# Side-chain swaps in a nanobody against a ubiquitin-like domain

The target is the ubiquitin-like domain-containing protein from Sphaerosporella brunnea.

Target sequence: MGKNQRSTPPDGADIVVVITAHGLIDPMTIRVPAGETLQWLCYLLAHEFGIVSDHIVFIDEEGNSLPPMNHRVANLCYHGLQYQQFPRGWGYRFEAVIDE

Starting nanobody, numbered sequentially along the chain: QVQLVESGGGLVQAGGSLRLSCAVSGRPFSIYAMGWFRQAPGKEREFVAGISMSGDSTYVADSAKGRFTISRDNAKNSVYLQMDSLKPEDTALYYCAAAIGDFSGGPLDEEFFNYWGQGTQVTVSS

Predicted starting complex, target first:
């Protein structure tokens, strides 16, 4: 019995992020280069949806806050998220909440 | 809303060149990674080339490597595909596509692209 096939991303690998959000019909799948942060992802979502980035909060599937926005998405495995396989590649699943 | 309009397709003899353009409107172009795909009659749509948001990273599919070059001009909200040494096998409908997200290299699945043009026909005669 081994551990997961992969527990951390390979160096330099793009990360697949599967994001759910209140008000979205379907989960979004976003490709994130290894060096990009939660802040980068937050700005991308804000621009795409026409909302203020300061109002976006990321939480894991258990309702816990993700680490501060300056953390790299690739490193979320060191902060309690499971690096796992999705149909479009390896990465993480978490939720975006609009804090109004 | 984001709109993609391809141009520059046409009929060309084998060995010739074409330059495809894709104009992007509706949202800031600089927040999208861009790609070119093509679909020949009776075949699945396939990835041809991709370019990162900044333009610093590009990838060209093996079938076109050394012959096709992707570039972008963020000031003109446009992406280009320069096609040289064209072959009859390059005959296809060429699509421009935009992704919410970015990439650092390698071929991209069409599922990562959120917005698509209607395509421009390239026909290479022998």
């Amino acid at each position: 019995m081994g551990k997961n096939q992969r527990s951390t991303p390979p160096d330099g690998a793009d990360i697949v992020v599967v994001i759910t959000a209140h008000g979205l019909i379907d989960p979004m799948t976003i490709r994130v280069p290894a060096g990009e942060t939660l802040q980068w992802l937050c700005y991308l979502l804000a621009h795409e949806f026409g909302i203020v980035s300061d109002h976006i909060v990321f939480i894991d599937e258990e309702g816990n806050s993700l680490p501060p926005m300056n953390h790299r998405v690739a490193n979320l495995c060191y902060h309690g998220l499971q690096y796992q396989q999705f149909p479009r590649g390896w990465g993480y699943r978490f939720e975006a909440v609009i804090d109004e | 809303q984001v709109q993609l309009v391809e141009s520059g397709g046409g009929l060309v003899q084998a060995g010739g060149s074409l330059r495809l353009s894709c104009a992007v409107s509706g949202r800031p172009f600089s927040i999208y990674a861009m790609g070119w795909f093509r679909q020949a009659p009776g075949k699945e749509r396939e990835f041809v080339a991709g370019i990162s948001m900044s333009g610093d990273s590009t990838y060209v599919a093996d079938s076109a490597k050394g012959r096709f070059t992707i570039s972008r001009d963020n000031a003109k909200n446009s992406v280009y595909l320069q096609m040289d040494s064209l072959k009859p096998e390059d005959t296809a409908l060429y699509y421009c596509a935009a992704a919410i997200g970015d990439f650092s290299g390698g071929p991209l699945d069409e599922e990562f692209f959120n917005y698509w043009g209607q395509g421009t026909q390239v026909t290479v005669s022998s």

Every structure and binding effect described here is computed rather than measured.

## p.Ile31Asp/p.Asp102Val

Binder Ile31, in CDR1, rests against target His47. Binder Asp102, in CDR3, forms a backbone-to-backbone hydrogen bond with target Arg31 and touches target Pro33 and Trp40. Is this variant predicted to bind more poorly than the starting design?

Yes, far more poorly, and no reliable pose emerges. Exchanging charged and hydrophobic character may disturb either site.

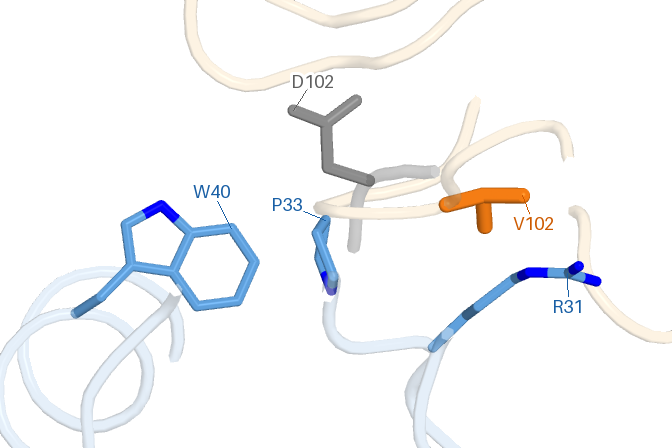
p.Asp102Val laid onto the earlier pose, with the old side chain gray, the new one orange, and target Arg31, Pro33 and Trp40 blue. Dashes in these pictures mark polar contacts in a single prediction; only those that persist from model to model count as bonds in the text.

## p.Met53Trp/p.Ile100Leu

Binder Met53, in CDR2, meets target Trp40, while binder Ile100, in CDR3, meets target Met28, Leu44 and Glu48. How does this variant stack up against the starting design?

Far behind in predicted binding, with its placement uncertain. A bulky tryptophan may crowd target Trp40, though neither swap is tested alone.

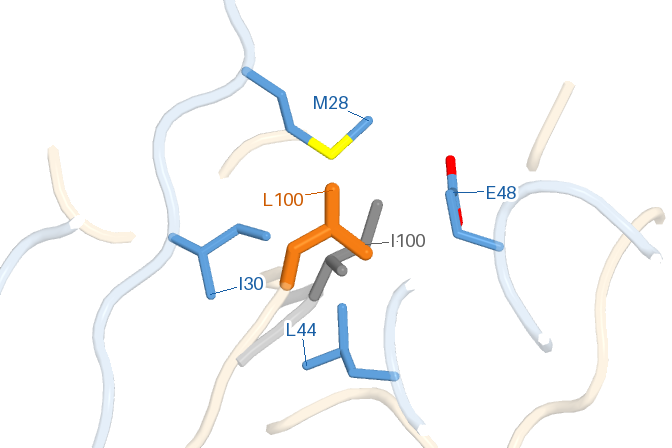
p.Ile100Leu beside target Met28, Ile30, Leu44 and Glu48.

## p.Asp102Gly/p.Leu108His

In CDR3, binder Asp102 pairs with the backbone of target Arg31, and binder Leu108 leans on that same residue. Do these swaps compromise recognition?

Yes, predicted recognition suffers badly, leaving no dependable pose. Glycine can still form backbone bonds, but its flexibility may loosen the loop.

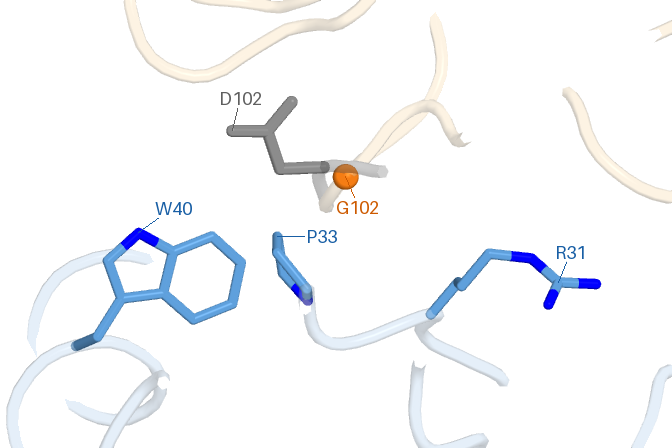
p.Asp102Gly beside target Arg31, Pro33 and Trp40.

## p.Asp109Glu/p.Tyr115His

Also in CDR3, binder Asp109 has no lasting target contact, while binder Tyr115 touches and hydrogen-bonds to target Glu48. Where does this variant land relative to the starting design?

Far above it in predicted binding, and both swaps carry forward. Binder Glu109 reaches target Arg88, and binder His115 retains the contacts with target Glu48. Elsewhere, binder Ile31 gains target Leu44, while binder Phe103 and the Gly105 backbone engage target Arg31. The longer acid probably reaches arginine more easily, and the smaller ring may fit more comfortably.

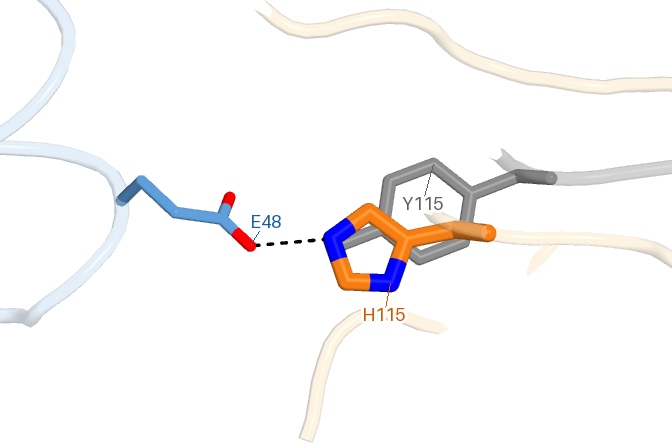
p.Tyr115His beside target Glu48.

## p.Phe103Arg/p.Phe112Leu

In CDR3, binder Phe103 touches target Arg31, and binder Phe112 spreads across target Val16, Thr29, Ile30, Arg31 and Arg88. What would you expect these swaps to do to binding strength?

Probably weaken it greatly compared with the best design so far. The modelled pose changes: binder Arg103 meets target Met28, and binder Leu112 holds no stable contact. The aromatic rings may help position the loop along the target's strand.

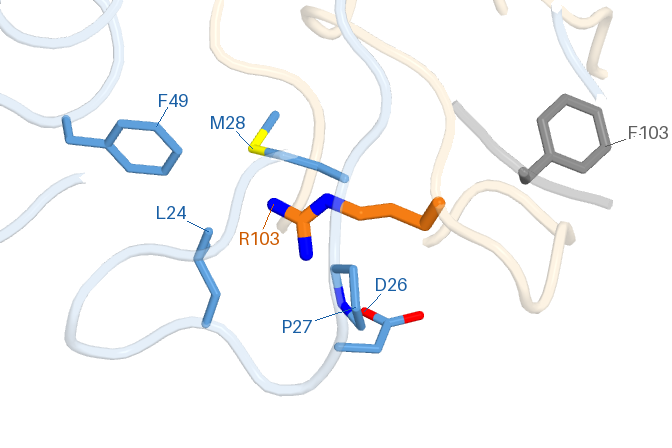
p.Phe103Arg, with the old binder laid onto the new pose, beside target Leu24, Asp26, Pro27, Met28 and Phe49.

## p.Phe103Tyr/p.Ser104Leu

Binder Phe103 lies against target Arg31, and its neighbour Ser104 hydrogen-bonds to target Asp14. Is this variant a poorer binder than the best design so far?

Yes, it is predicted to be much poorer, with no convincing pose. Leucine lacks serine's hydroxyl and may sit badly beside an acid, though the tyrosine could also contribute.

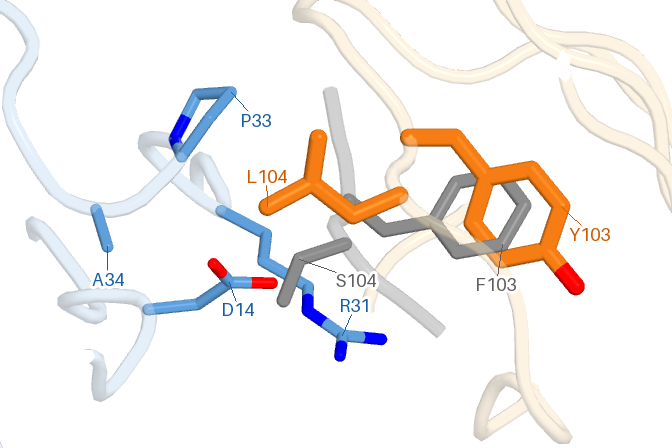
p.Phe103Tyr/p.Ser104Leu beside target Asp14, Arg31, Pro33 and Ala34.

## p.Arg27Asp/p.Phe112Ile

Binder Arg27, in CDR1, hydrogen-bonds to the backbone of target His47 and Glu48. Binder Phe112 covers the strand around target Ile30. How does this variant compare with the best design so far?

Its computed binding falls far behind, and its pose is unresolved. Aspartate cannot donate arginine's hydrogen bonds, and isoleucine lacks a broad ring; either could matter.

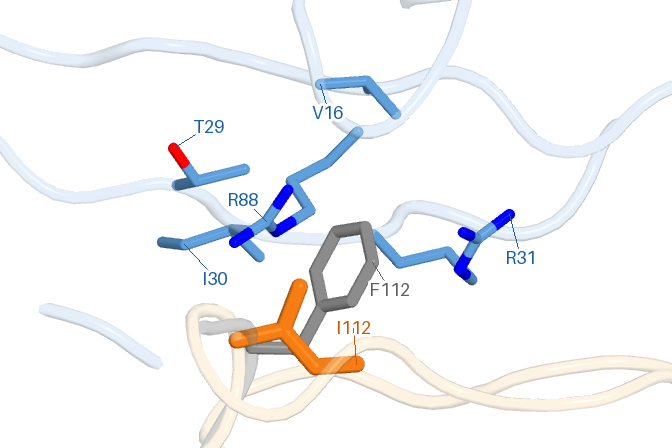
p.Phe112Ile beside target Val16, Thr29, Ile30, Arg31 and Arg88.

## p.Asn114Gln

Binder Asn114, in CDR3, only grazes target Met28. Does glutamine here compromise recognition?

No, predicted recognition improves, and the swap is kept. Binder Gln114 now settles against target Met28, probably because the extra methylene adds reach while preserving the amide.

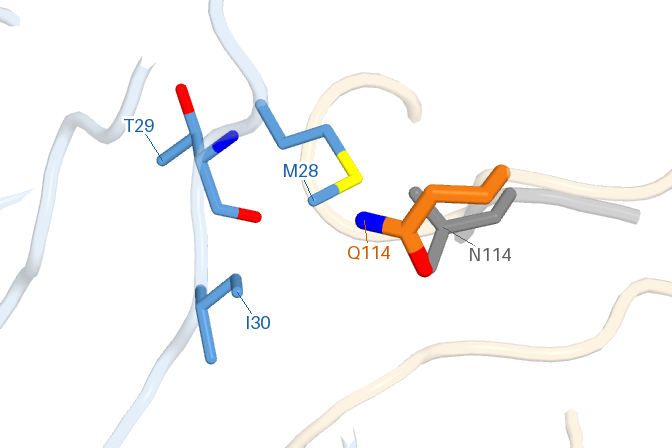
p.Asn114Gln beside target Met28, Thr29 and Ile30.

## p.Phe103Trp/p.Leu108Ile/p.Phe112His

Binder Phe103, Leu108 and Phe112 all gather around target Arg31. Where does this variant land relative to the best design so far?

Far below it in predicted binding, without a trustworthy pose. Reshaping these side chains together may disrupt their fit around the arginine, but no single swap can be blamed.

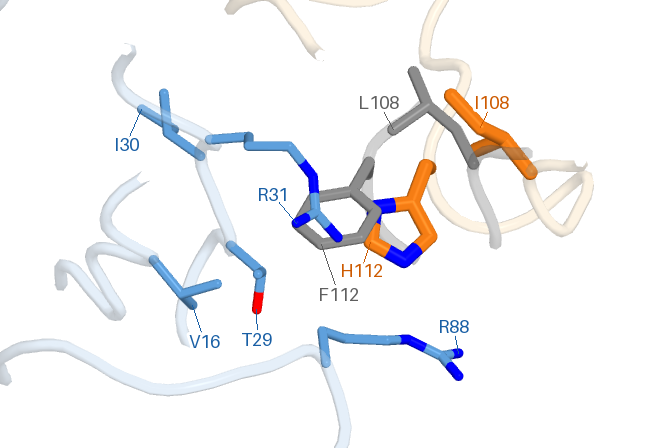
p.Leu108Ile/p.Phe112His beside target Val16, Thr29, Ile30, Arg31 and Arg88.

## p.Ile100Leu/p.Glu111Asp/p.Phe113Ile

In CDR3, binder Ile100 now touches target Ile30, Leu44 and Glu48. Binder Glu111 hydrogen-bonds to target Thr29 and forms a salt bridge with target Arg88, while binder Phe113 has no regular target partner. What might these swaps do to binding strength?

They are predicted to strengthen it, and all carry forward. Binder Leu100 keeps target Leu44 and Glu48, binder Asp111 keeps the salt bridge but loses target Thr29, and binder Ile113 stays unengaged. Binder Leu108 also leaves target Arg31. These contacts do not explain the gain.

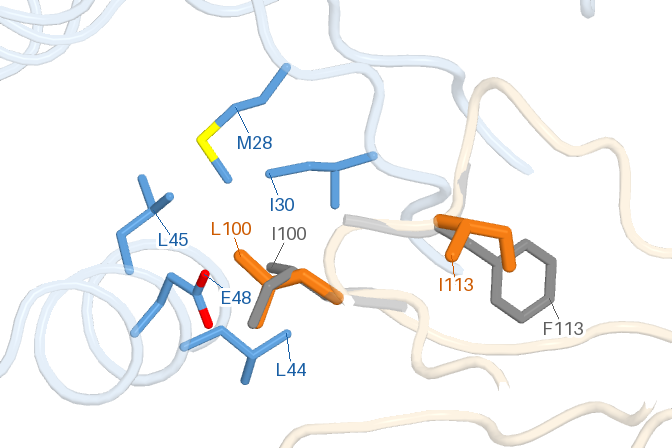
p.Ile100Leu/p.Phe113Ile with target Met28, Ile30, Leu44, Leu45 and Glu48.

## p.Ser104Ala/p.Phe112Met

Binder Ser104 hydrogen-bonds to target Asp14, and binder Phe112 covers target Thr29, Ile30, Arg31 and Arg88. Is this variant expected to bind more poorly than the best design so far?

Yes, it is predicted to be poorer. Binder Ala104 merely brushes target Asp14 and Arg31, and binder Met112 retains only target Arg88. The missing hydroxyl, the missing ring or both are likely responsible.

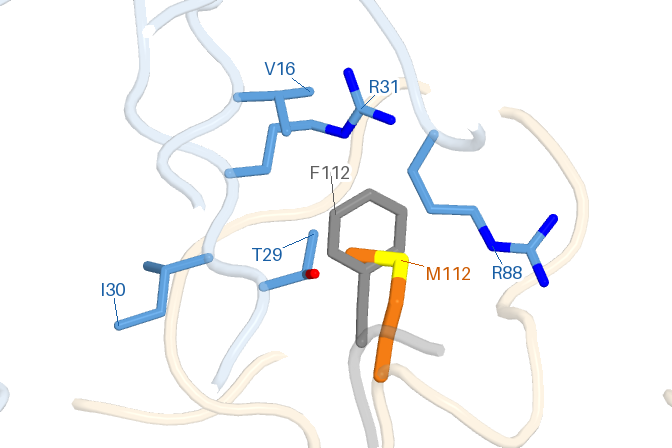
p.Phe112Met beside target Val16, Thr29, Ile30, Arg31 and Arg88.

## p.Ile31Leu/p.Leu108Arg

Binder Ile31 sits against target His47 and Glu48, while binder Leu108 now has no consistent contact. How does this variant stack up against the best design so far?

Far behind in modelled binding. Binder Leu31 keeps only target His47, and binder Arg108 finds no steady partner. Binder Arg27 and Pro28 lose their packing on the target helix, and binder Ser104 loses its hydrogen bond. Altered branching may shift CDR1, or the added positive charge may be unwelcome near target Arg31.

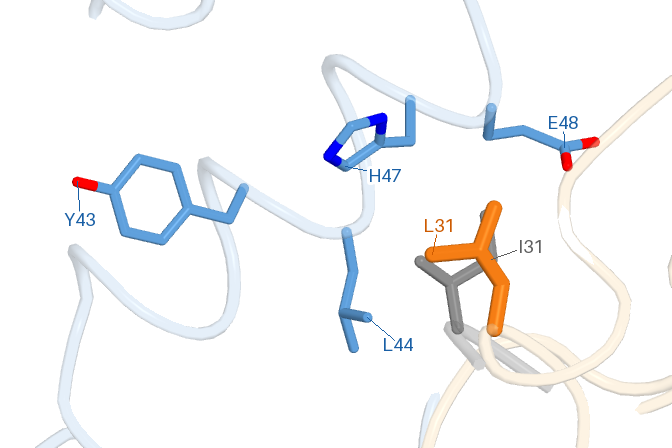
p.Ile31Leu beside target Tyr43, Leu44, His47 and Glu48.

## p.Gly101Phe

Binder Gly101, in CDR3, skims target Ile30, Arg31, Trp40 and Leu44. Does phenylalanine here compromise recognition?

Yes, severely in the prediction, and no credible pose remains. There is probably no room for a ring between the target's strand and helix, or the loop may need glycine's backbone freedom.

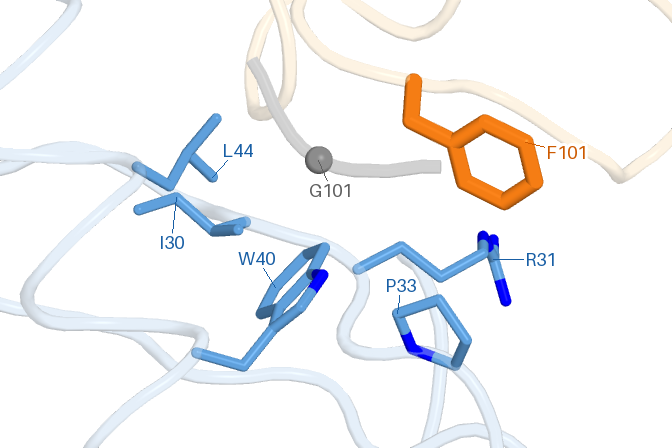
p.Gly101Phe beside target Ile30, Arg31, Pro33, Trp40 and Leu44.

## p.Arg27Leu

Binder Arg27 rests on target Glu48 and bonds to the backbone of target His47 and Glu48. Where does the leucine variant land relative to the best design so far?

Far below it in predicted binding. Binder Leu27 makes no lasting contact. Arginine probably suits the exposed carbonyls at the helix's end, to which neither leucine nor aspartate can donate a side-chain hydrogen bond.

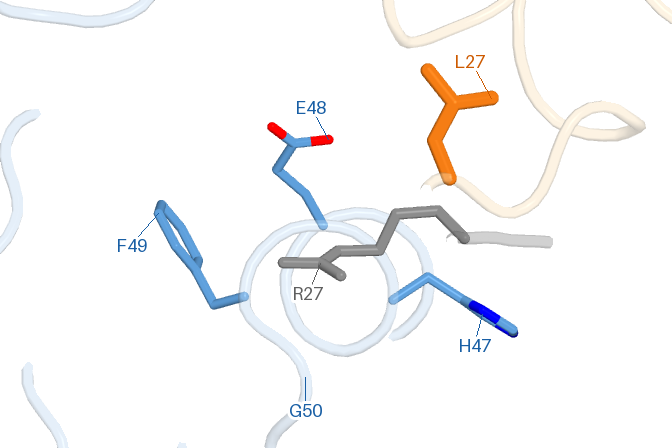
p.Arg27Leu beside target His47, Glu48, Phe49 and Gly50.

## p.Leu100Phe/p.His115Gly

Binder Leu100 touches target Leu44 and Glu48, and binder His115 hydrogen-bonds to the latter. What would you expect these swaps to do to binding, if anything?

Weaken it sharply, according to the prediction, which yields no reliable pose. Phenylalanine may crowd the helix, while glycine removes a hydrogen-bonding side chain.

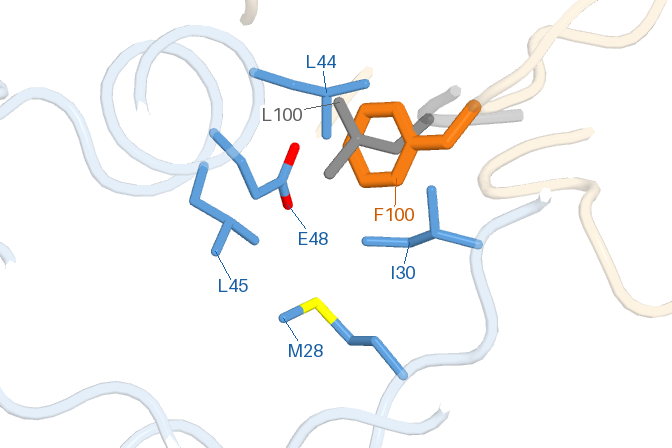
p.Leu100Phe beside target Met28, Ile30, Leu44, Leu45 and Glu48.

## p.His115Tyr

Binder His115 both touches and hydrogen-bonds to target Glu48. Is the tyrosine variant a poorer binder than the best design so far?

Yes, it is computed to be far poorer. Binder Tyr115 keeps the hydrogen bond, but neither it nor binder Arg27 packs against target Glu48 any longer, and binder Gln114 loses target Met28. Histidine's smaller ring probably lets its neighbours sit closer, which suggests it contributes to the earlier gain.

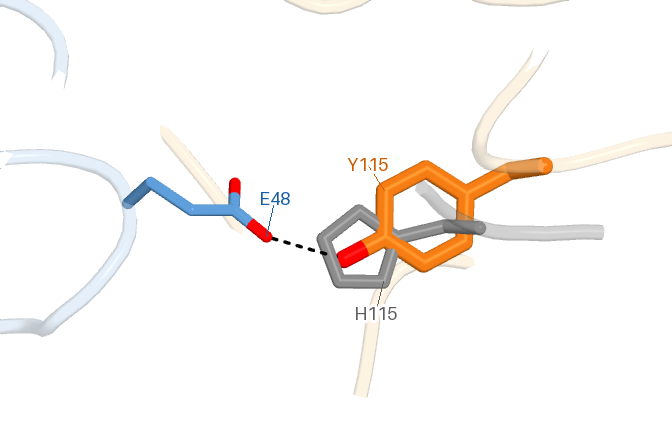
p.His115Tyr beside target Glu48.

## What this target wants from a binder

The best design overall carries p.Ile100Leu/p.Asp109Glu/p.Glu111Asp/p.Phe113Ile/p.Asn114Gln/p.Tyr115His and is predicted to bind far better than the start.

Final sequence: QVQLVESGGGLVQAGGSLRLSCAVSGRPFSIYAMGWFRQAPGKEREFVAGISMSGDSTYVADSAKGRFTISRDNAKNSVYLQMDSLKPEDTALYYCAAALGDFSGGPLEEDFIQHWGQGTQVTVSS

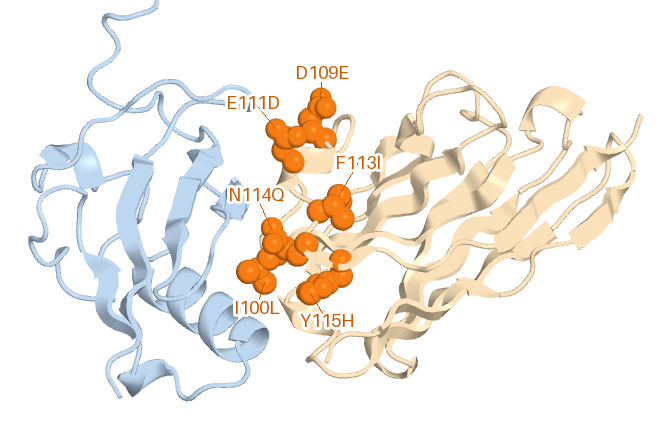
The final complex, with the target pale blue, the binder pale orange and the changed side chains as orange spheres.

At the target's helix, the predictions favor hydrogen-bond donors around target Glu48: binder Arg27, Tyr32 and a compact His115. Binder Ile31, Met53 and Leu100 add hydrophobic packing along that helix.

Along the target's strands, they favor backbone pairing through binder Asp102, phenylalanines at binder positions 103 and 112, the hydroxyl of binder Ser104 facing target Asp14, and binder Gln114 reaching target Met28. The acids of binder Glu109 and Asp111 form salt bridges with target Arg88.

Single swaps argue most clearly against leucine at binder position 27, a bulky ring at 101 and tyrosine at 115. Replacing binder Asp102, Phe103, Ser104 or Phe112 also looks unfavorable, though that evidence comes only from combined swaps.